# Fitting a nanobody to a plant TIR domain

A tryptophan sits in a loop near the end of the target, a TIR domain-containing protein from rosids. It belongs to a site that also includes hydrophobic strand residues, a second tryptophan and a loop rich in charged side chains. The binder is a nanobody of 119 residues. Every structure and binding effect described here is computed, not measured.

Target sequence: MEAIKDSAATIAVISRRYADSRWCLEELARVVEYRKLLLPVFYQVDPSHVRKQKGPFEQDFLNLEERFGVEKVARWRRAMEKAGGISGWDSRIWE

Starting nanobody: QVKLQESGGGLVQPGGSLRLSCASSVPISNLIVIGWYRQAPGKQRELVAGIILKTRIHYADSVKGRFTISRDDAKNTVFLQMNSLTTEDTAVYYCNAVDDEGGEFHEYWGQGTQVTVSS

In silico complex, binder last:
Amino acid sequence: MEAIKDSAATIAVISRRYADSRWCLEELARVVEYRKLLLPVFYQVDPSHVRKQKGPFEQDFLNLEERFGVEKVARWRRAMEKAGGISGWDSRIWE
Amino acid sequence: QVKLQESGGGLVQPGGSLRLSCASSVPISNLIVIGWYRQAPGKQRELVAGIILKTRIHYADSVKGRFTISRDDAKNTVFLQMNSLTTEDTAVYYCNAVDDEGGEFHEYWGQGTQVTVSS
């Protein structure tokens, strides 16, 4: 997932596989930290699972913590928490 | 692979209008997101307008009321009608899309089309 761009505002498509690799999470963290406008599209995921890193993301974050350490991953968890709390577009409601 | 081809850019006086086109090699209905970004010299690329989840339209605050995004599904084309242009709208305009291939999302960019607003 590479919908996050180095821009003043960006659309992020967040799917169940969003946390498979650190690259999507790193880009998301930059958007949040630079206080850029983030417009999330929750594609076939529950925004509360994004916000809490549960459901399809739970094992991915445990794996990341084992690989990179809890403190490094905490930055990515905070980014997901922020993204999941933004009023965006939820594909489950759309369809 | 999705291919995106922009057209319609050019030089226009302040207060003028332009219509940009983005032709897609696939039906627009195959795309989760399709829309327009712009990048002015020395600035970061910014979202201008988008069609999200096939039917939802979003505009940046700076262009609301002046720009209209639309589509022609028969032509696989998305348009950006830009009215009441100012020098602040001068930028390269890029078409961007995200497709859905069974849970794998791929992002595509066009080459960009220059819009210059100058008296």

Residues are numbered sequentially along each chain, without an antibody numbering scheme. The loop tryptophan, target Trp89, meets Ile52, Leu53, Arg56 and His58 of the binder's second antigen-binding loop, CDR2. CDR1 and CDR3 both reach target Tyr43, while the framework lies against target Ala9 and Ile11. Each variant is made from the best design so far, called the template.

## 1. Leu53Asp

The Leu53Asp variant is predicted to bind more loosely than the template. In CDR2, Leu53 nestles against target Val41, Tyr43, Trp89, Ser91 and Trp94, whereas the aspartate cannot be placed with confidence. A carboxylate is costly to strip of water, and this largely nonpolar patch probably offers little in return. The template keeps leucine.

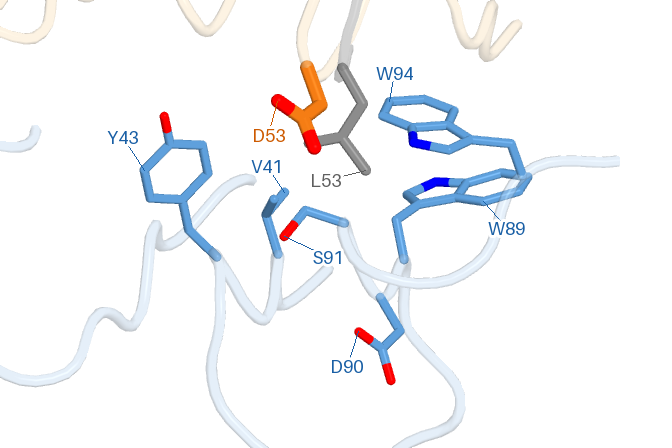
Leu53Asp, with the old side chain in gray, the new one in orange, and target residues including Val41, Tyr43, Trp89 and Trp94 in blue. Only one of the repeated predictions is pictured each time, with dashes for its possible hydrogen bonds; the text counts only contacts that most of the models share.

## 2. Leu53Phe

Assessed against the target, Leu53Phe gives a computed loss in affinity. No reliable arrangement emerges for phenylalanine, so its contacts cannot explain the result. The rigid ring may fit poorly where the branched leucine sits, which suggests that hydrophobicity alone is insufficient. Leucine stays.

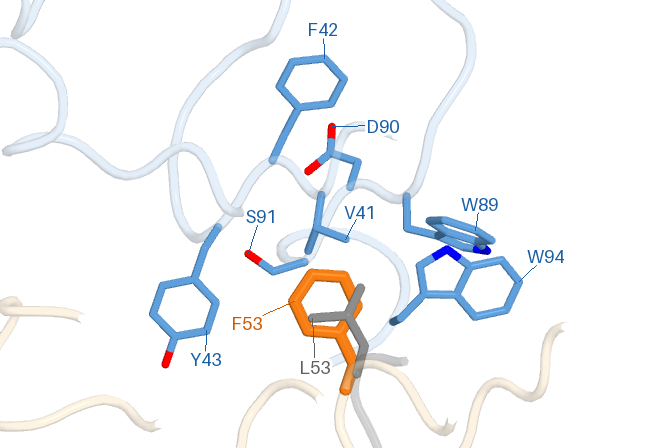
Leu53Phe beside target Val41, Tyr43, Trp89 and Trp94.

## 3. Phe105Pro

Were the binder to take on Phe105Pro, the predicted result would be a large improvement in binding. In CDR3, Phe105 lies against target Val13, Ser15 and Tyr43; proline touches only Ser15. Elsewhere, binder Glu104 comes to rest on target Arg17, and binder Glu107 approaches the like charge of target Glu27.

Proline's own contacts do not explain the gain. Its ring restricts the backbone and may favor a loop shape that suits the target. This variant becomes the template.

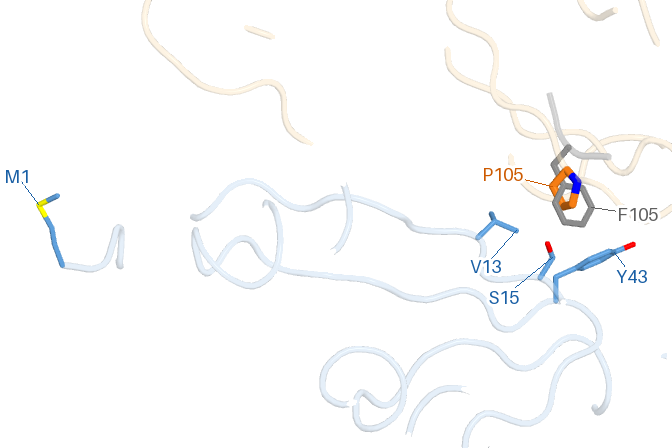
Phe105Pro with target Val13, Ser15 and Tyr43.

## 4. Ile32Val, Asp100Val and Gly102Asn

With Ile32Val, Asp100Val and Gly102Asn, the binder's modelled hold on the target tightens. In CDR1, Val32 touches target Val13 and Tyr43, as isoleucine does. In CDR3, Val100 gives up aspartate's hydrogen bond to target Tyr43 but rests against that ring and target Ser15. Asn102 replaces a glycine with no steady partner and hydrogen bonds to target Arg16 and Arg17.

Binder Gly103 also gains backbone hydrogen bonds to target Ser15 and Arg17, while binder Pro105 shifts from target Ser15 to Tyr18. The new network plausibly secures CDR3, although no single mutation can take the credit. All three enter the template.

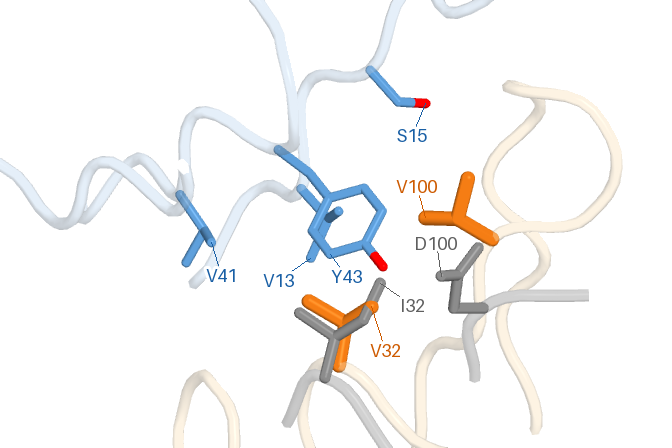
Ile32Val and Asp100Val with target Val13, Ser15, Val41 and Tyr43.

## 5. Leu53Thr, Asn102Ser and Gly103Asp

With Leu53Thr, Asn102Ser and Gly103Asp, the binder is predicted to bind less tightly. Of leucine's partners, Thr53 only grazes target Trp94. Ser102 keeps the backbone hydrogen bond to target Arg17 but loses those to Arg16, while Asp103 adds contact with both arginines. Either the vacated hydrophobic patch or the thinner bonding could be responsible. The template is unchanged.

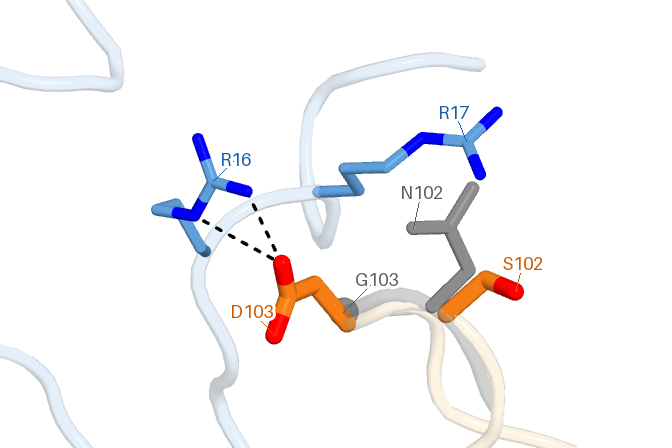
Gly103Asp and Asn102Ser beside target Arg16 and Arg17.

## 6. Val32Thr, Leu53Gln and Arg56Ile

The variant carrying Val32Thr, Leu53Gln and Arg56Ile is expected to bind far more loosely than the template. Thr32 and Ile56 retain their predecessors' partners, but Gln53 reaches only target Tyr43 and Trp94. In the framework, Leu47 loses its contact and backbone hydrogen bond with target Ala9, while Arg45 meets target Ser7. A polar residue at position 53 is a plausible cause, though not an isolated one. None is kept.

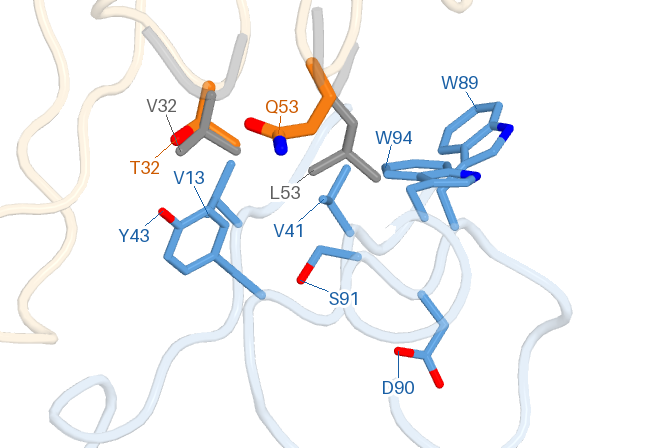
Leu53Gln and Val32Thr with target Val13, Val41, Tyr43, Trp89 and Trp94.

## 7. Ile52Ala

Evaluated against the target, Ile52Ala shows a predicted loss in affinity. This CDR2 isoleucine spans target Ile11, Val41 and Trp89, whereas alanine reaches only the tryptophan. Trimming the side chain to a methyl group probably leaves a gap over the hydrophobic strands. Isoleucine is retained.

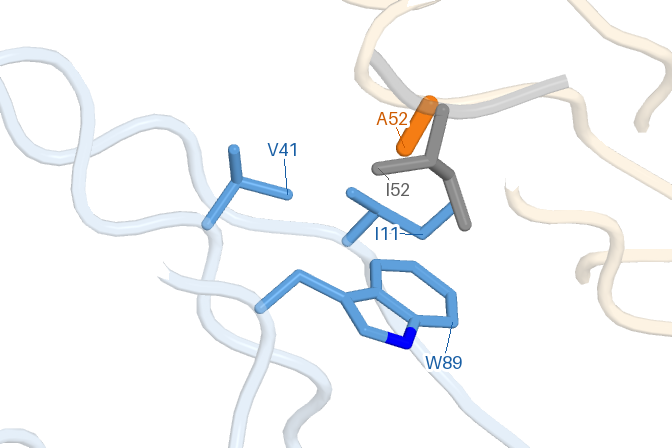
Ile52Ala among target Ile11, Val41 and Trp89.

## 8. Asn102Ser, Gly103Phe and Glu104Gln

Were the binder to adopt Asn102Ser, Gly103Phe and Glu104Gln, the computed result would be weaker binding. Ser102 again lacks the hydrogen bonds to target Arg16, though Phe103 leans on target Arg16 and Arg17. Neutral Gln104 removes both a salt bridge with target Arg17 and a like-charge encounter with target Asp20.

Binder Pro105 gains contact with target Val13, and binder Leu47 loses its backbone bond to target Ala9. The added packing seems not to repay the lost polar interactions, and the template stands.

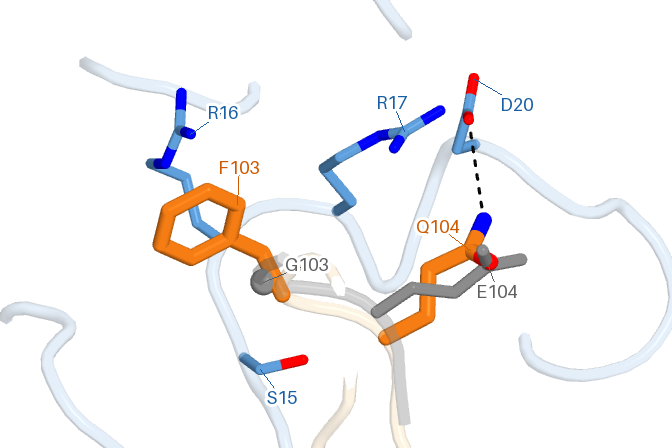
Gly103Phe and Glu104Gln with target Ser15, Arg16, Arg17 and Asp20.

## 9. Arg56Asn

With Arg56Asn, the binder's predicted hold on the target is essentially unchanged. Both side chains lie against target Trp89 and Trp94. Arginine can attract aromatic rings through its positive charge, but a neutral amide does about as well, suggesting that the charge adds little here. The template keeps arginine.

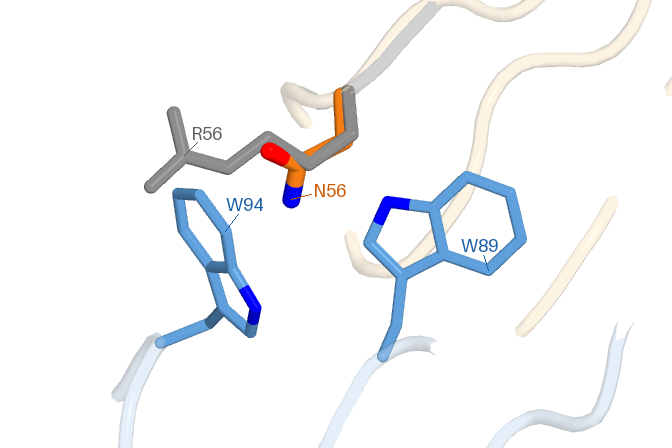
Arg56Asn beside target Trp89 and Trp94.

## 10. Arg56Met, Val100Met and Gly103Tyr

With Arg56Met, Val100Met and Gly103Tyr, the modelled binder appears to bind much less tightly. Both methionines preserve the existing contacts, and Tyr103 adds packing against target Arg16 and Arg17. However, binder Asn102 loses its backbone hydrogen bond to target Arg16. In the framework, Leu47 leaves target Ala9, while binder Gln44 and Arg45 pick up target Asp6.

Extra bulk in CDR3 may shift how the whole nanobody sits, but the three effects cannot be separated. The variant is discarded.

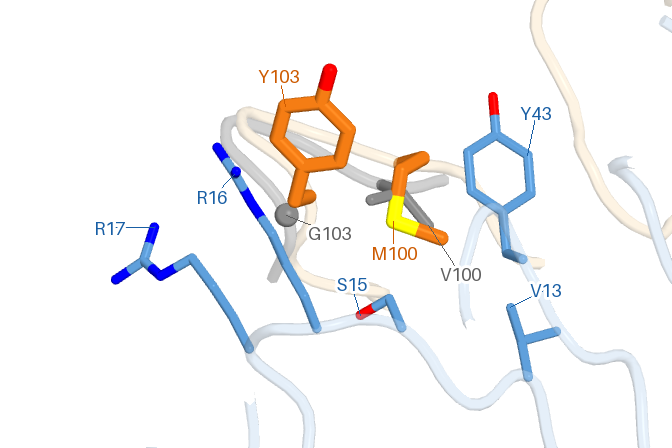
Gly103Tyr and Val100Met with target Ser15, Arg16, Arg17 and Tyr43.

## 11. Val32Gln

The Val32Gln variant is predicted to bind about on par with the template. Glutamine stays against target Tyr43 but gives up valine's contact with target Val13. That contact seems dispensable, and this CDR1 position appears to accept a longer, polar side chain. With no clear gain, valine remains.

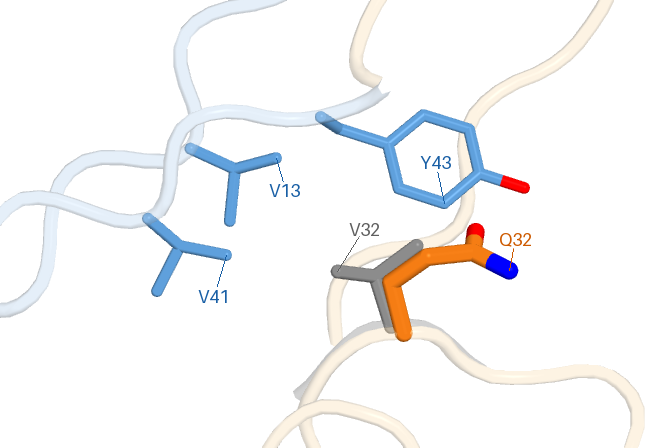
Val32Gln with target Val13, Val41 and Tyr43.

## 12. Val33Ser, Leu53Val and Gly103His

Taken together, Val33Ser, Leu53Val and Gly103His give a large computed loss in affinity. In CDR1, Val33 rests on target Ile11, which serine merely brushes. Val53 retains only target Trp89, and binder His58 loses contact with that ring. His103 lies against target Arg16 and Arg17 and hydrogen bonds to the former, but binder Asn102 loses its own bonds to that arginine.

Shrinking two hydrophobic side chains probably loosens the packing, and the CDR3 change may add to the cost. The template stays as it is.

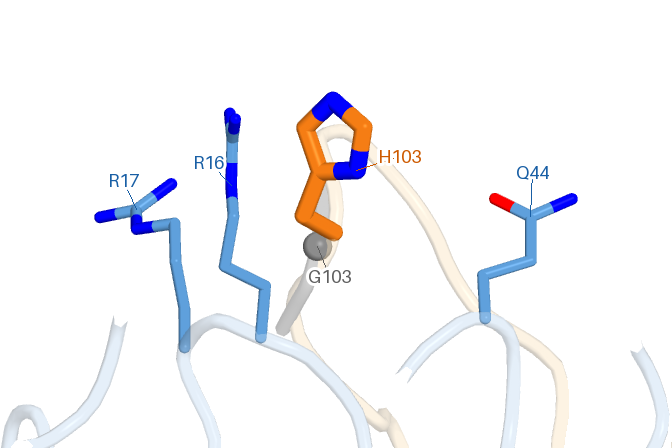
Gly103His with target Arg16, Arg17 and Gln44.

## 13. Glu101Tyr, Gly103Asp and Pro105Leu

Were the binder to acquire Glu101Tyr, Gly103Asp and Pro105Leu, binding would be expected to weaken. Position 101 has no steady target contact in either form. Asp103 makes a salt bridge with target Arg16, while binder Asn102 loses its hydrogen bonds to that residue. Leu105 keeps target Tyr18 and adds Val13.

Replacing both glycine and proline alters the loop's backbone preferences, which may outweigh the new contacts. None is carried forward.

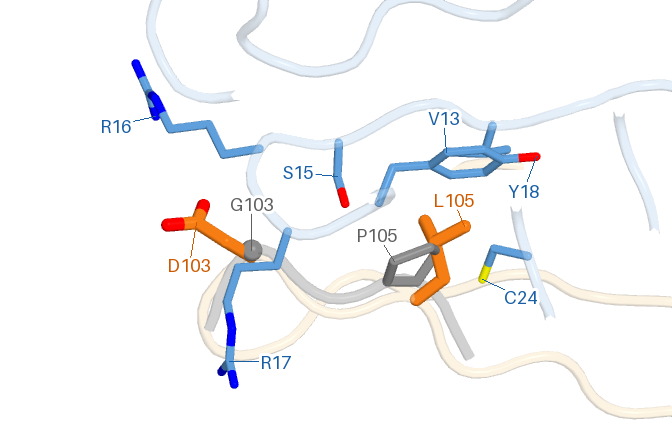
Gly103Asp and Pro105Leu with target Val13, Arg16, Arg17 and Tyr18.

## 14. Glu104Lys

With Glu104Lys, the binder's computed hold on the target tightens. This CDR3 glutamate forms a salt bridge with target Arg17 but also lies near the negative target Asp20. Lysine still rests against the arginine and forms its salt bridge with the aspartate instead. Turning that repulsion into attraction apparently outweighs the bridge given up. Lys104 enters the template.

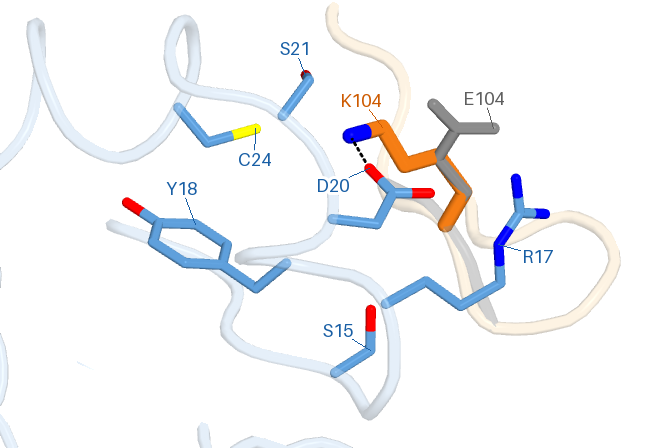
Glu104Lys with target Arg17, Tyr18, Asp20 and Ser21.

## 15. Val33Ile, Leu53Asn and Val98Leu

With Val33Ile, Leu53Asn and Val98Leu, the binder is predicted to bind far less tightly. Ile33 still meets target Ile11 and Val13, and Leu98 in CDR3 still meets Val13, but Asn53 retains only target Trp94. Framework contacts also rearrange: binder Leu47 loses its backbone bond to target Ala9 as binder Arg45 gains one to target Ala8.

The loss fits the other replacements of Leu53, although the two enlarged side chains may contribute. The variant is set aside.

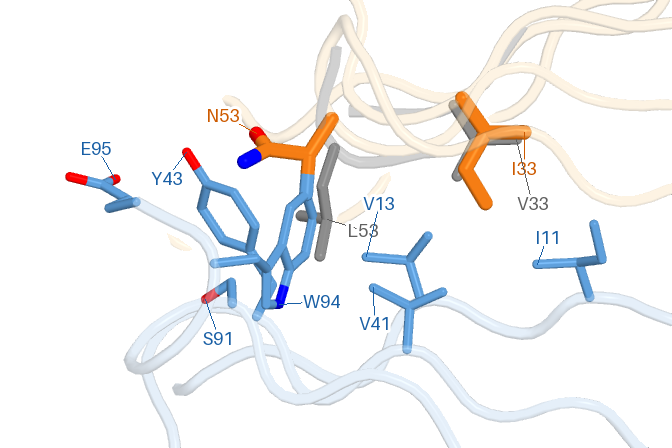
Leu53Asn and Val33Ile with target Ile11, Val13, Val41, Tyr43 and Trp94.

## 16. Lys104Asp

The Lys104Asp variant is expected to bind more loosely than the template. Aspartate remains against target Arg17, without forming a salt bridge there, and the bridge to target Asp20 disappears. This supports the inference that a long, positive side chain suits the position. Lysine stays.

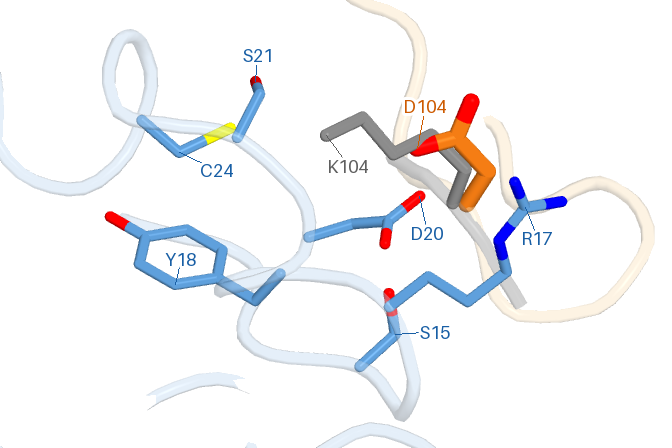
Lys104Asp with target Arg17, Tyr18, Asp20 and Ser21.

## The resulting design

The best design is variant 14, which carries Ile32Val, Asp100Val, Gly102Asn, Glu104Lys and Phe105Pro. It is predicted to bind far better than the starting nanobody, and its interface is modelled with confidence.

Final sequence: QVKLQESGGGLVQPGGSLRLSCASSVPISNLVVIGWYRQAPGKQRELVAGIILKTRIHYADSVKGRFTISRDDAKNTVFLQMNSLTTEDTAVYYCNAVDVENGKPHEYWGQGTQVTVSS

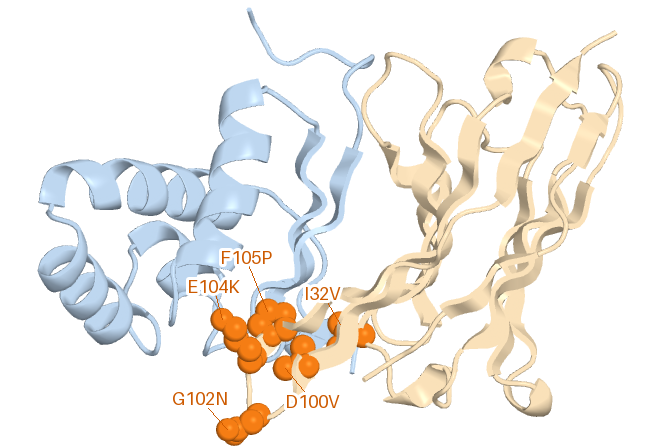
The final complex, with the target in pale blue, the binder in pale orange and side chains that differ from the start as orange spheres.

## What this target wants from a binder

The predictions favor branched hydrophobic side chains in CDR2: Ile52 across target Ile11, Val41 and Trp89, and Leu53 among the target's tyrosine and tryptophan rings. Binder Val33 and Val98 cover the neighboring strand surface, while framework Tyr37 and Leu47 hydrogen bond to the target backbone, though none of these is tested alone. Binder positions 32 and 56 seem more permissive, accepting glutamine and asparagine respectively.

In CDR3, the predictions favor proline at 105 and lysine at 104, within reach of target Asp20. Val100 and Asn102 are favored as part of a group, with Asn102 and Gly103 hydrogen bonding along target Ser15 to Arg17.

The changes to avoid are shrinking binder Ile52 and making Leu53 charged, polar, smaller or aromatic. Binder Gly103 is also best left alone, since every variant replacing it has weaker predicted binding, although each carries other mutations too.